# Shaping a minibinder against the molybdopterin synthase sulfur carrier subunit

The starting design was a helical minibinder of 68 residues, set against the sulfur carrier subunit of Bacillus molybdopterin synthase.

Starting design: SGDERLPPTEQHKALMHEILKRVREARAAGTPTDAELKKIVDDTMAKGPPTRANREIADIMKDVVLSQ

Target: MTVTVKFFAFLEEKLGFDSDTLDISHVKTVKQLKEEIQQRYPAVSNDIPYCMIAVDMEFKSDEEQLAAEKEIAVIPPVSGG

In silico complex, binder last:
């Protein structure tokens, strides 16, 4: 099972692209999704714990389960100061 | 402090949730234009203070809602 993952703001800048496809066949929760993203995209690995995840235009907490999702938005934290 | 990133506050999260809820409602009712989607973001974020953090959130959320 693969989904489209989209990266916004400084995440896109660090990665050099704004979207990719990701195999999530073994991922059950949003927390596990974040762990998969950290492993797959090391350039942003330290940023992911602070990101919000939107699934099909709905924010999901780390504890929520994923289902037959089509699109994941990774929304970064804002600048301090 | 320079480039430190901070997690969203509960107030920021509430505004961001409201934006996506309004976008889902608008799409269920019709086919909103890009301008209508941007207005949802701007109107919702206007409920918070006009800080740099809130302006940054508004810019990010415009990109999010227009990407779909």
């Amino acid at each position: 099972m693969t989904v489209t993952v989209k990266f916004f703001a400084f995440l896109e800048e660090k990665l050099g692209f704004d979207s990719d496809t990701l195999d999530i066949s073994h991922v059950k929760t949003v927390k596990q999704l974040k762990e998969e993203i950290q492993q797959r995209y090391p350039a942003v690995s330290n940023d992911i714990p602070y990101c919000m995840i939107a699934v099909d235009m709905e924010f999901k907490s780390d504890e929520e389960q994923l289902a037959a999702e089509k699109e994941i938005a990774v929304i970064p934290p804002v600048s301090g100061g | 402090s320079g480039d430190e990133r901070l997690p969203p506050t509960e107030q920021h999260k509430a505004l961001m949730h409201e934006i996506l809820k309004r976008v889902r409602e608008a799409r269920a009712a019709g086919t909103p234009t890009d301008a209508e989607l941007k207005k949802i973001v701007d109107d919702t974020m206007a409920k918070g203070p006009p800080t740099r953090a809130n302006r940054e959130i508004a810019d990010i959320m415009k990109d999010v809602v227009l990407s779909q």

The binder's N-terminal loop lay against target F10, Y50, M52, P77 and S79. Helix 1 covered target M52, M57, E58 and F59, while helix 3 ran from target V78 and S79 across I75 to F8 and K6. All structures and binding effects were computed with a model, not measured.

## Helix 1 and the N-terminal loop

Binder H17 rested on target F59, and the first mutation was H17→F. Carrying it, the binder was predicted to be no different from the parent sequence, meaning the best design so far. The phenylalanine also reached target M52, apparently to little benefit, and was not kept.

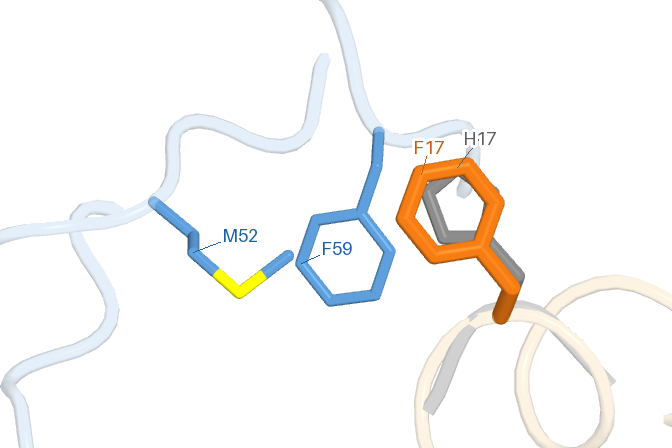
H17→F beside target M52 and F59, with the old side chain gray, the new one orange and target residues blue. Here and below, any dashes link polar atoms that lie close in one sampled model; a bond that most other predictions lack is treated as absent in the text.

H12→R replaced a helix 1 histidine that had no lasting contact with the target. For this variant, the modelled interface bound better, and it became the parent sequence. The arginine lay against the target's terminal G81 and hydrogen-bonded to its backbone, suggesting that a longer, positively charged donor could reach the tail where histidine could not.

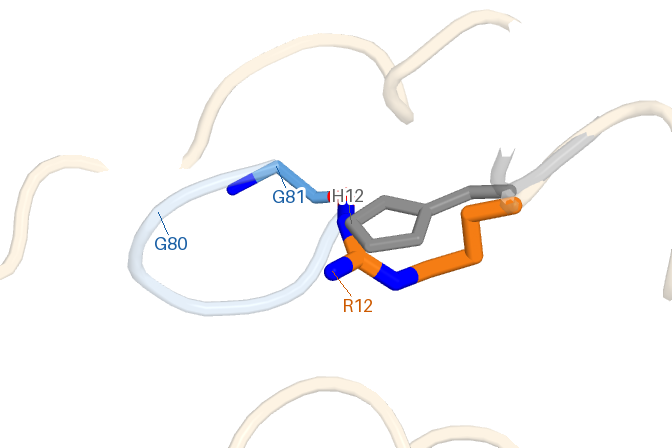
H12→R with target G80 and G81.

H17→V changed the binder's contact with target F59, alongside D59→N at a helix 3 position that did not engage the target. Predicted binding was unaffected, and neither was kept. The valine only grazed target F59, so a ring at binder position 17 seemed dispensable.

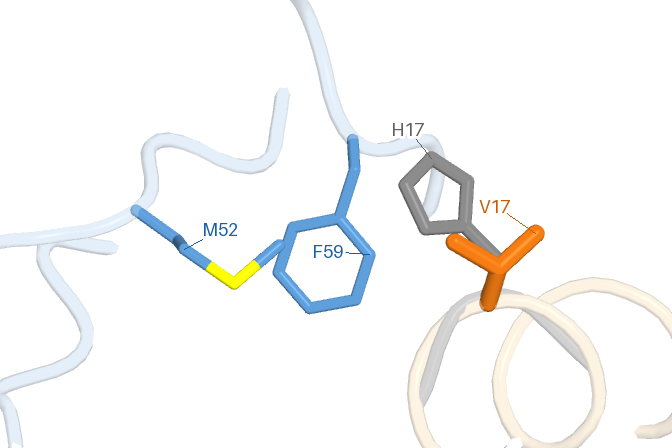
H17→V with target M52 and F59.

In the binder's loop, E4→V altered a residue that shared a backbone hydrogen bond with target G80. With valine, the binder was expected to bind much like the parent sequence, which stayed in place. The bond gave way to a glancing contact, apparently at little cost.

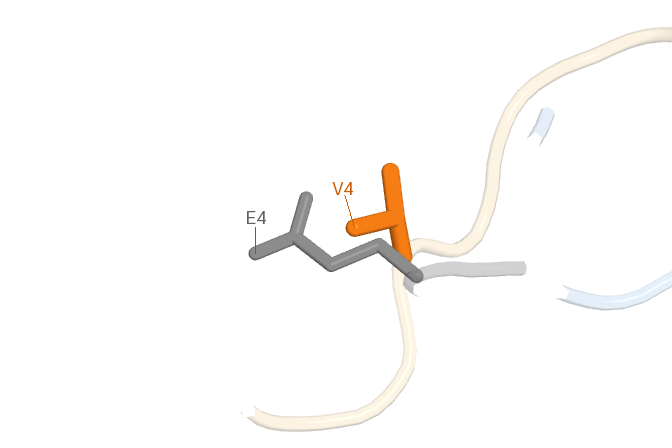
E4→V, with no target residue close enough to draw.

R5→V shortened a binder side chain that lay across target F10, P77 and V78. This variant's interface bound no differently in the model and was set aside. The valine left the target, and binder P7 and P8 lost target Y50 and M52, but binder R12 gained target V78, perhaps compensating.

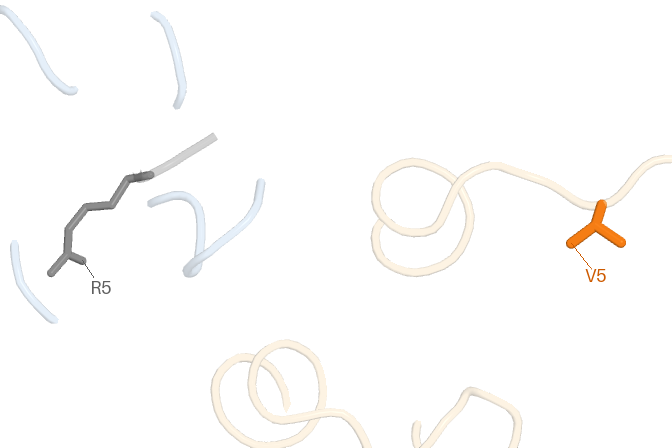
R5→V, with the old binder laid onto the new pose and no target residue close enough to draw.

## The two ends of the binder

V64→S and Q68→Y came together. Binder V64 had nestled among target F8, M57 and I75, while binder Q68 touched target M57 and hydrogen-bonded to target E71. Predicted binding suffered, and the pair was dropped. Serine retained only target F8, and tyrosine kept both neighbors but lost the hydrogen bond. Either a polar group in a hydrophobic patch or the missing bond could have outweighed the contacts gained elsewhere.

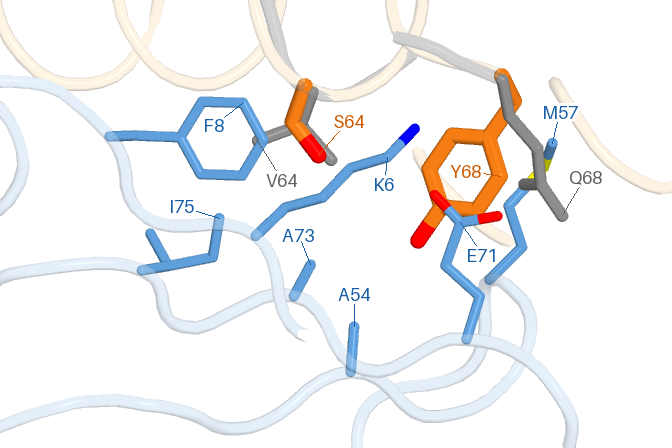
V64→S and Q68→Y with target K6, F8, A54, M57, E71, A73 and I75.

R5→K preserved the charge of the binder residue lying on target F10, P77 and V78. Carrying lysine, the binder was predicted to be neither stronger nor weaker, so the parent sequence stood. Like valine, lysine disengaged, with the same shifts at binder P7, P8 and R12. Binder R12 also lost its hydrogen bond to target G81, so the contacts did not readily explain the tolerance.

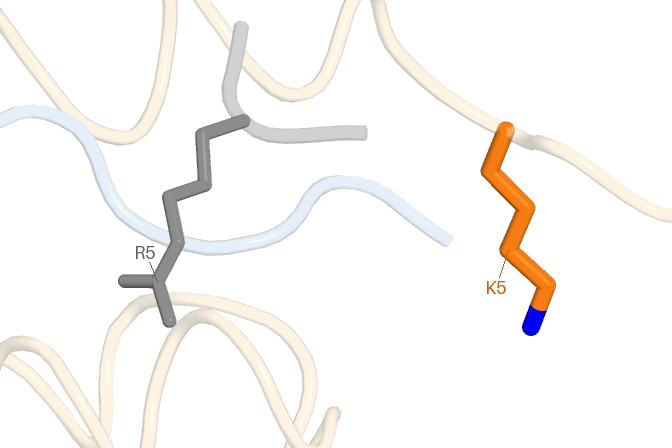
R5→K, with the old binder laid onto the new pose and no target residue near enough to show.

## Around the target's C-terminal tail

L6→I and R12→A changed two binder residues that held the tail, the first by a backbone hydrogen bond with target V78 and the second by bonding to target G81. For this variant, the computed interface bound no differently, and neither was kept. Alanine lost target G81, while isoleucine kept its backbone bond and added target G80. That contact, and a hydrogen bond from binder E56 to target S79, may have offset the loss.

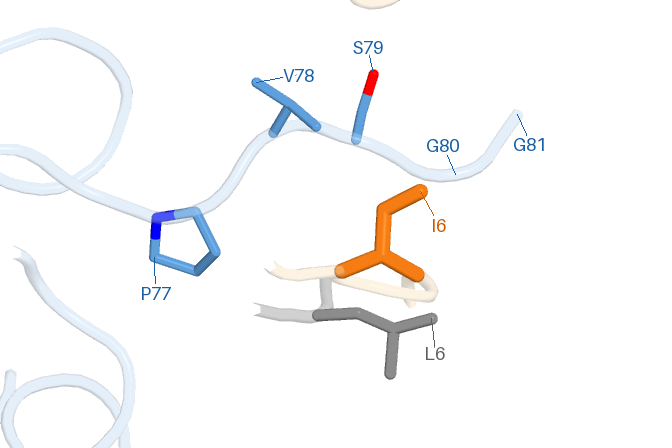
L6→I with target P77, V78, S79, G80 and G81.

E4→V returned, paired with Q11→E. Binder E4 had its backbone bond to target G80, whereas binder Q11 had no regular partner on the target. Predicted binding improved, and both entered the parent sequence. This time valine kept the backbone bond, and binder E56 gained hydrogen bonds to the backbone and side chain of target S79. Since E4→V alone had been neutral, Q11→E or the combination probably mattered, indirectly, as the new glutamate stayed off the target.

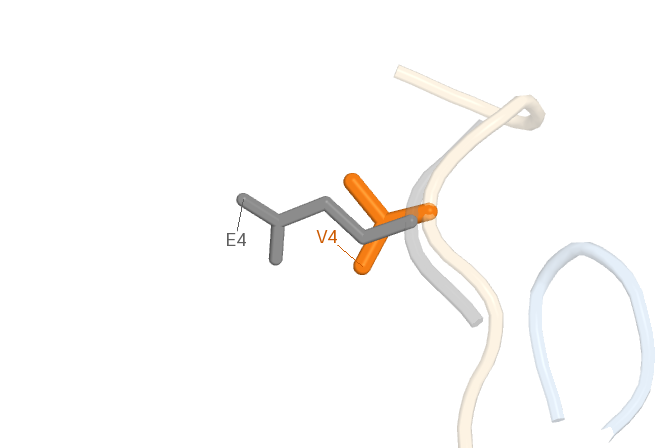
E4→V, with no target residue within drawing distance.

A53→Y enlarged a binder residue that skimmed target V78, S79 and G81, and Q68→H replaced one resting on target M57. Carrying both, the binder was predicted to be weaker, and they were discarded. Tyrosine met target S79 and G80, and histidine hydrogen-bonded to target E71. However, binder L6 lost target G80 and binder T9 lost a backbone bond with target G81. The bulky ring may have disturbed the tail, though neither mutation was tested alone.

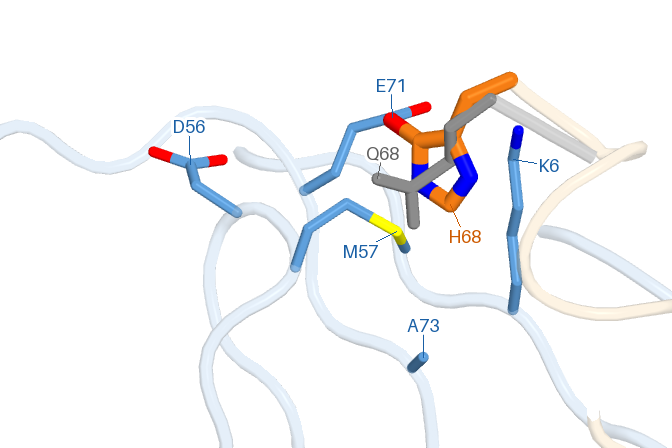
Q68→H with target K6, D56, M57, E71 and A73.

A58→V enlarged a helix 3 residue with no persistent target contact. This variant's modelled interface bound better, and it became the parent sequence. Valine did not engage the target either, but binder R52 and E56 now leaned on target S79. Altered packing within the binder may have settled helix 3 against the tail.

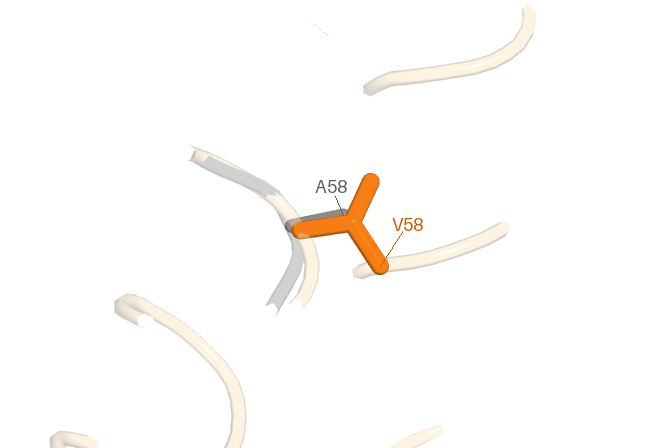
A58→V, with no target residue close enough to draw.

## The contact faces of helices 1 and 3

R12→G removed the binder side chain holding target G81, while L20→W enlarged one seated on target M57 and F59. Predicted binding suffered greatly, and the pair was rejected. Glycine lost the tail. Tryptophan added target A54 and E58, but binder R24 no longer lay against target E58. Crowding, the lost hydrogen bond or a helix loosened by glycine could each have contributed.

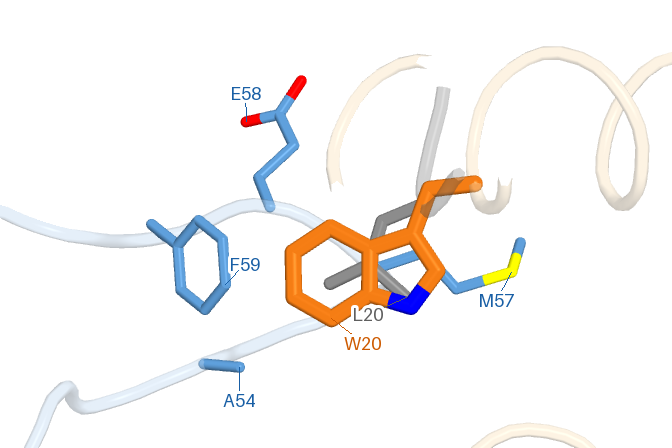
L20→W with target A54, M57, E58 and F59.

P8→A and L20→K replaced the binder proline on target M52 and the leucine on target M57 and F59. With these, the binder was expected to be far weaker, and the parent sequence stood. Alanine lost its contact, while lysine left target F59 and formed salt bridges with target D56 and E58. The pose shifted, and the binder's loop lost target F10, P77 and G80. The charge pairs apparently could not make up for lost nonpolar packing, although the two mutations' effects were not separable.

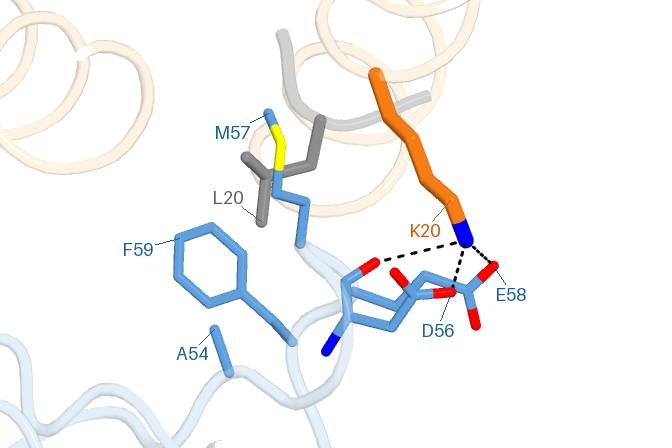
L20→K with target A54, D56, M57, E58 and F59.

R12→Q, made alone, put a neutral amide in place of the binder arginine bonded to target G81. For this variant, the computed interface bound far worse, and arginine stayed. Glutamine merely brushed target V78, probably lacking the reach or charge to hold the end of the chain.

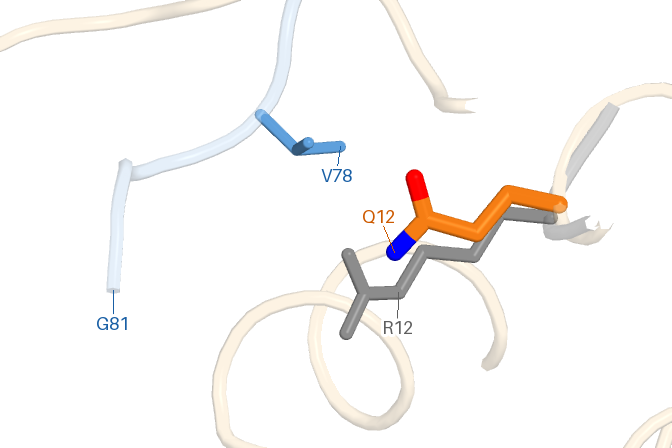
R12→Q with target V78 and G81.

R12→T exchanged that same partner of target G81 for a short, branched residue. Predicted binding suffered, and the mutation was not kept. Threonine made no lasting contact, and binder L6, P7 and R52 lost target G80, Y50 and S79, respectively. Losing arginine thus seemed costly in this parent sequence, although an earlier one had tolerated alanine alongside L6→I.

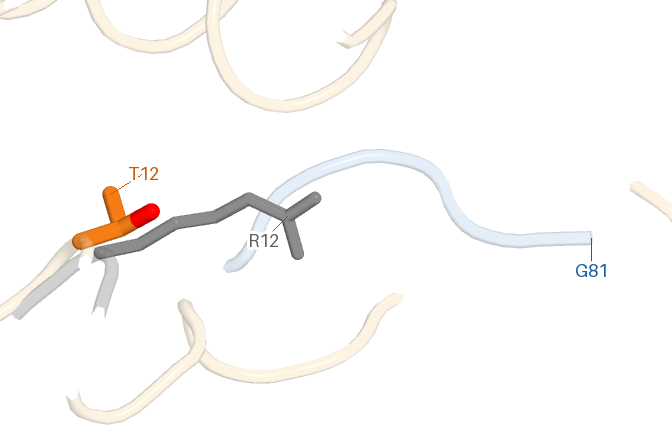
R12→T with target G81.

D63→G removed a helix 3 side chain that lay against target F8. Carrying glycine, the binder was predicted to match the parent sequence, which was retained. Little contact with target F8 remained at this position, suggesting that the aspartate had offered the aromatic ring little.

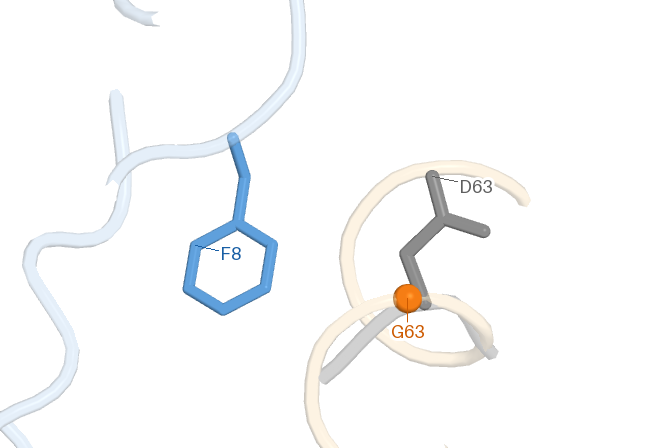
D63→G with target F8.

## The interface as a whole

The best design carried E4→V, Q11→E, H12→R and A58→V. It was predicted to bind far better than the start, with a confidently modelled interface.

Best design: SGDVRLPPTEERKALMHEILKRVREARAAGTPTDAELKKIVDDTMAKGPPTRANREIVDIMKDVVLSQ

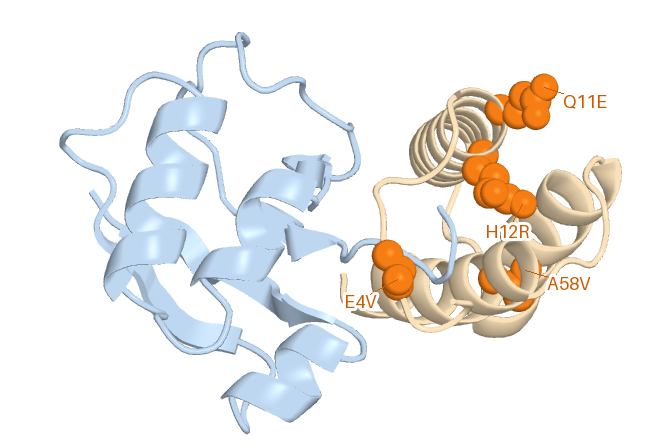
The final complex, with the target pale blue, the binder pale orange and side chains that differ from the start as orange spheres.

The predictions favored a binder that held the target's tail, V78 to G81. Arginine was the best residue tried at binder position 12, accompanied by hydrogen bonds from binder E56 and the backbone at positions 4 and 6. Binder V58 and the V4/E11 pair appeared to help indirectly.

The favored design also covered the target's hydrophobic face with nonpolar side chains: binder P8, M16, L20 and M61 over target M52, M57 and F59, and binder I60 and V64 over target F8, A9, I75 and P76. Of these, only binder positions 8, 20 and 64 were varied, always in double mutants. Binder positions 5, 17 and 63 tolerated the replacements tried.

The predictions argued against glutamine or threonine at binder position 12. Less certainly, because the mutations came in pairs, they also disfavored glycine there, tryptophan or lysine at 20, alanine at 8, serine at 64, and aromatic rings at 53 and 68.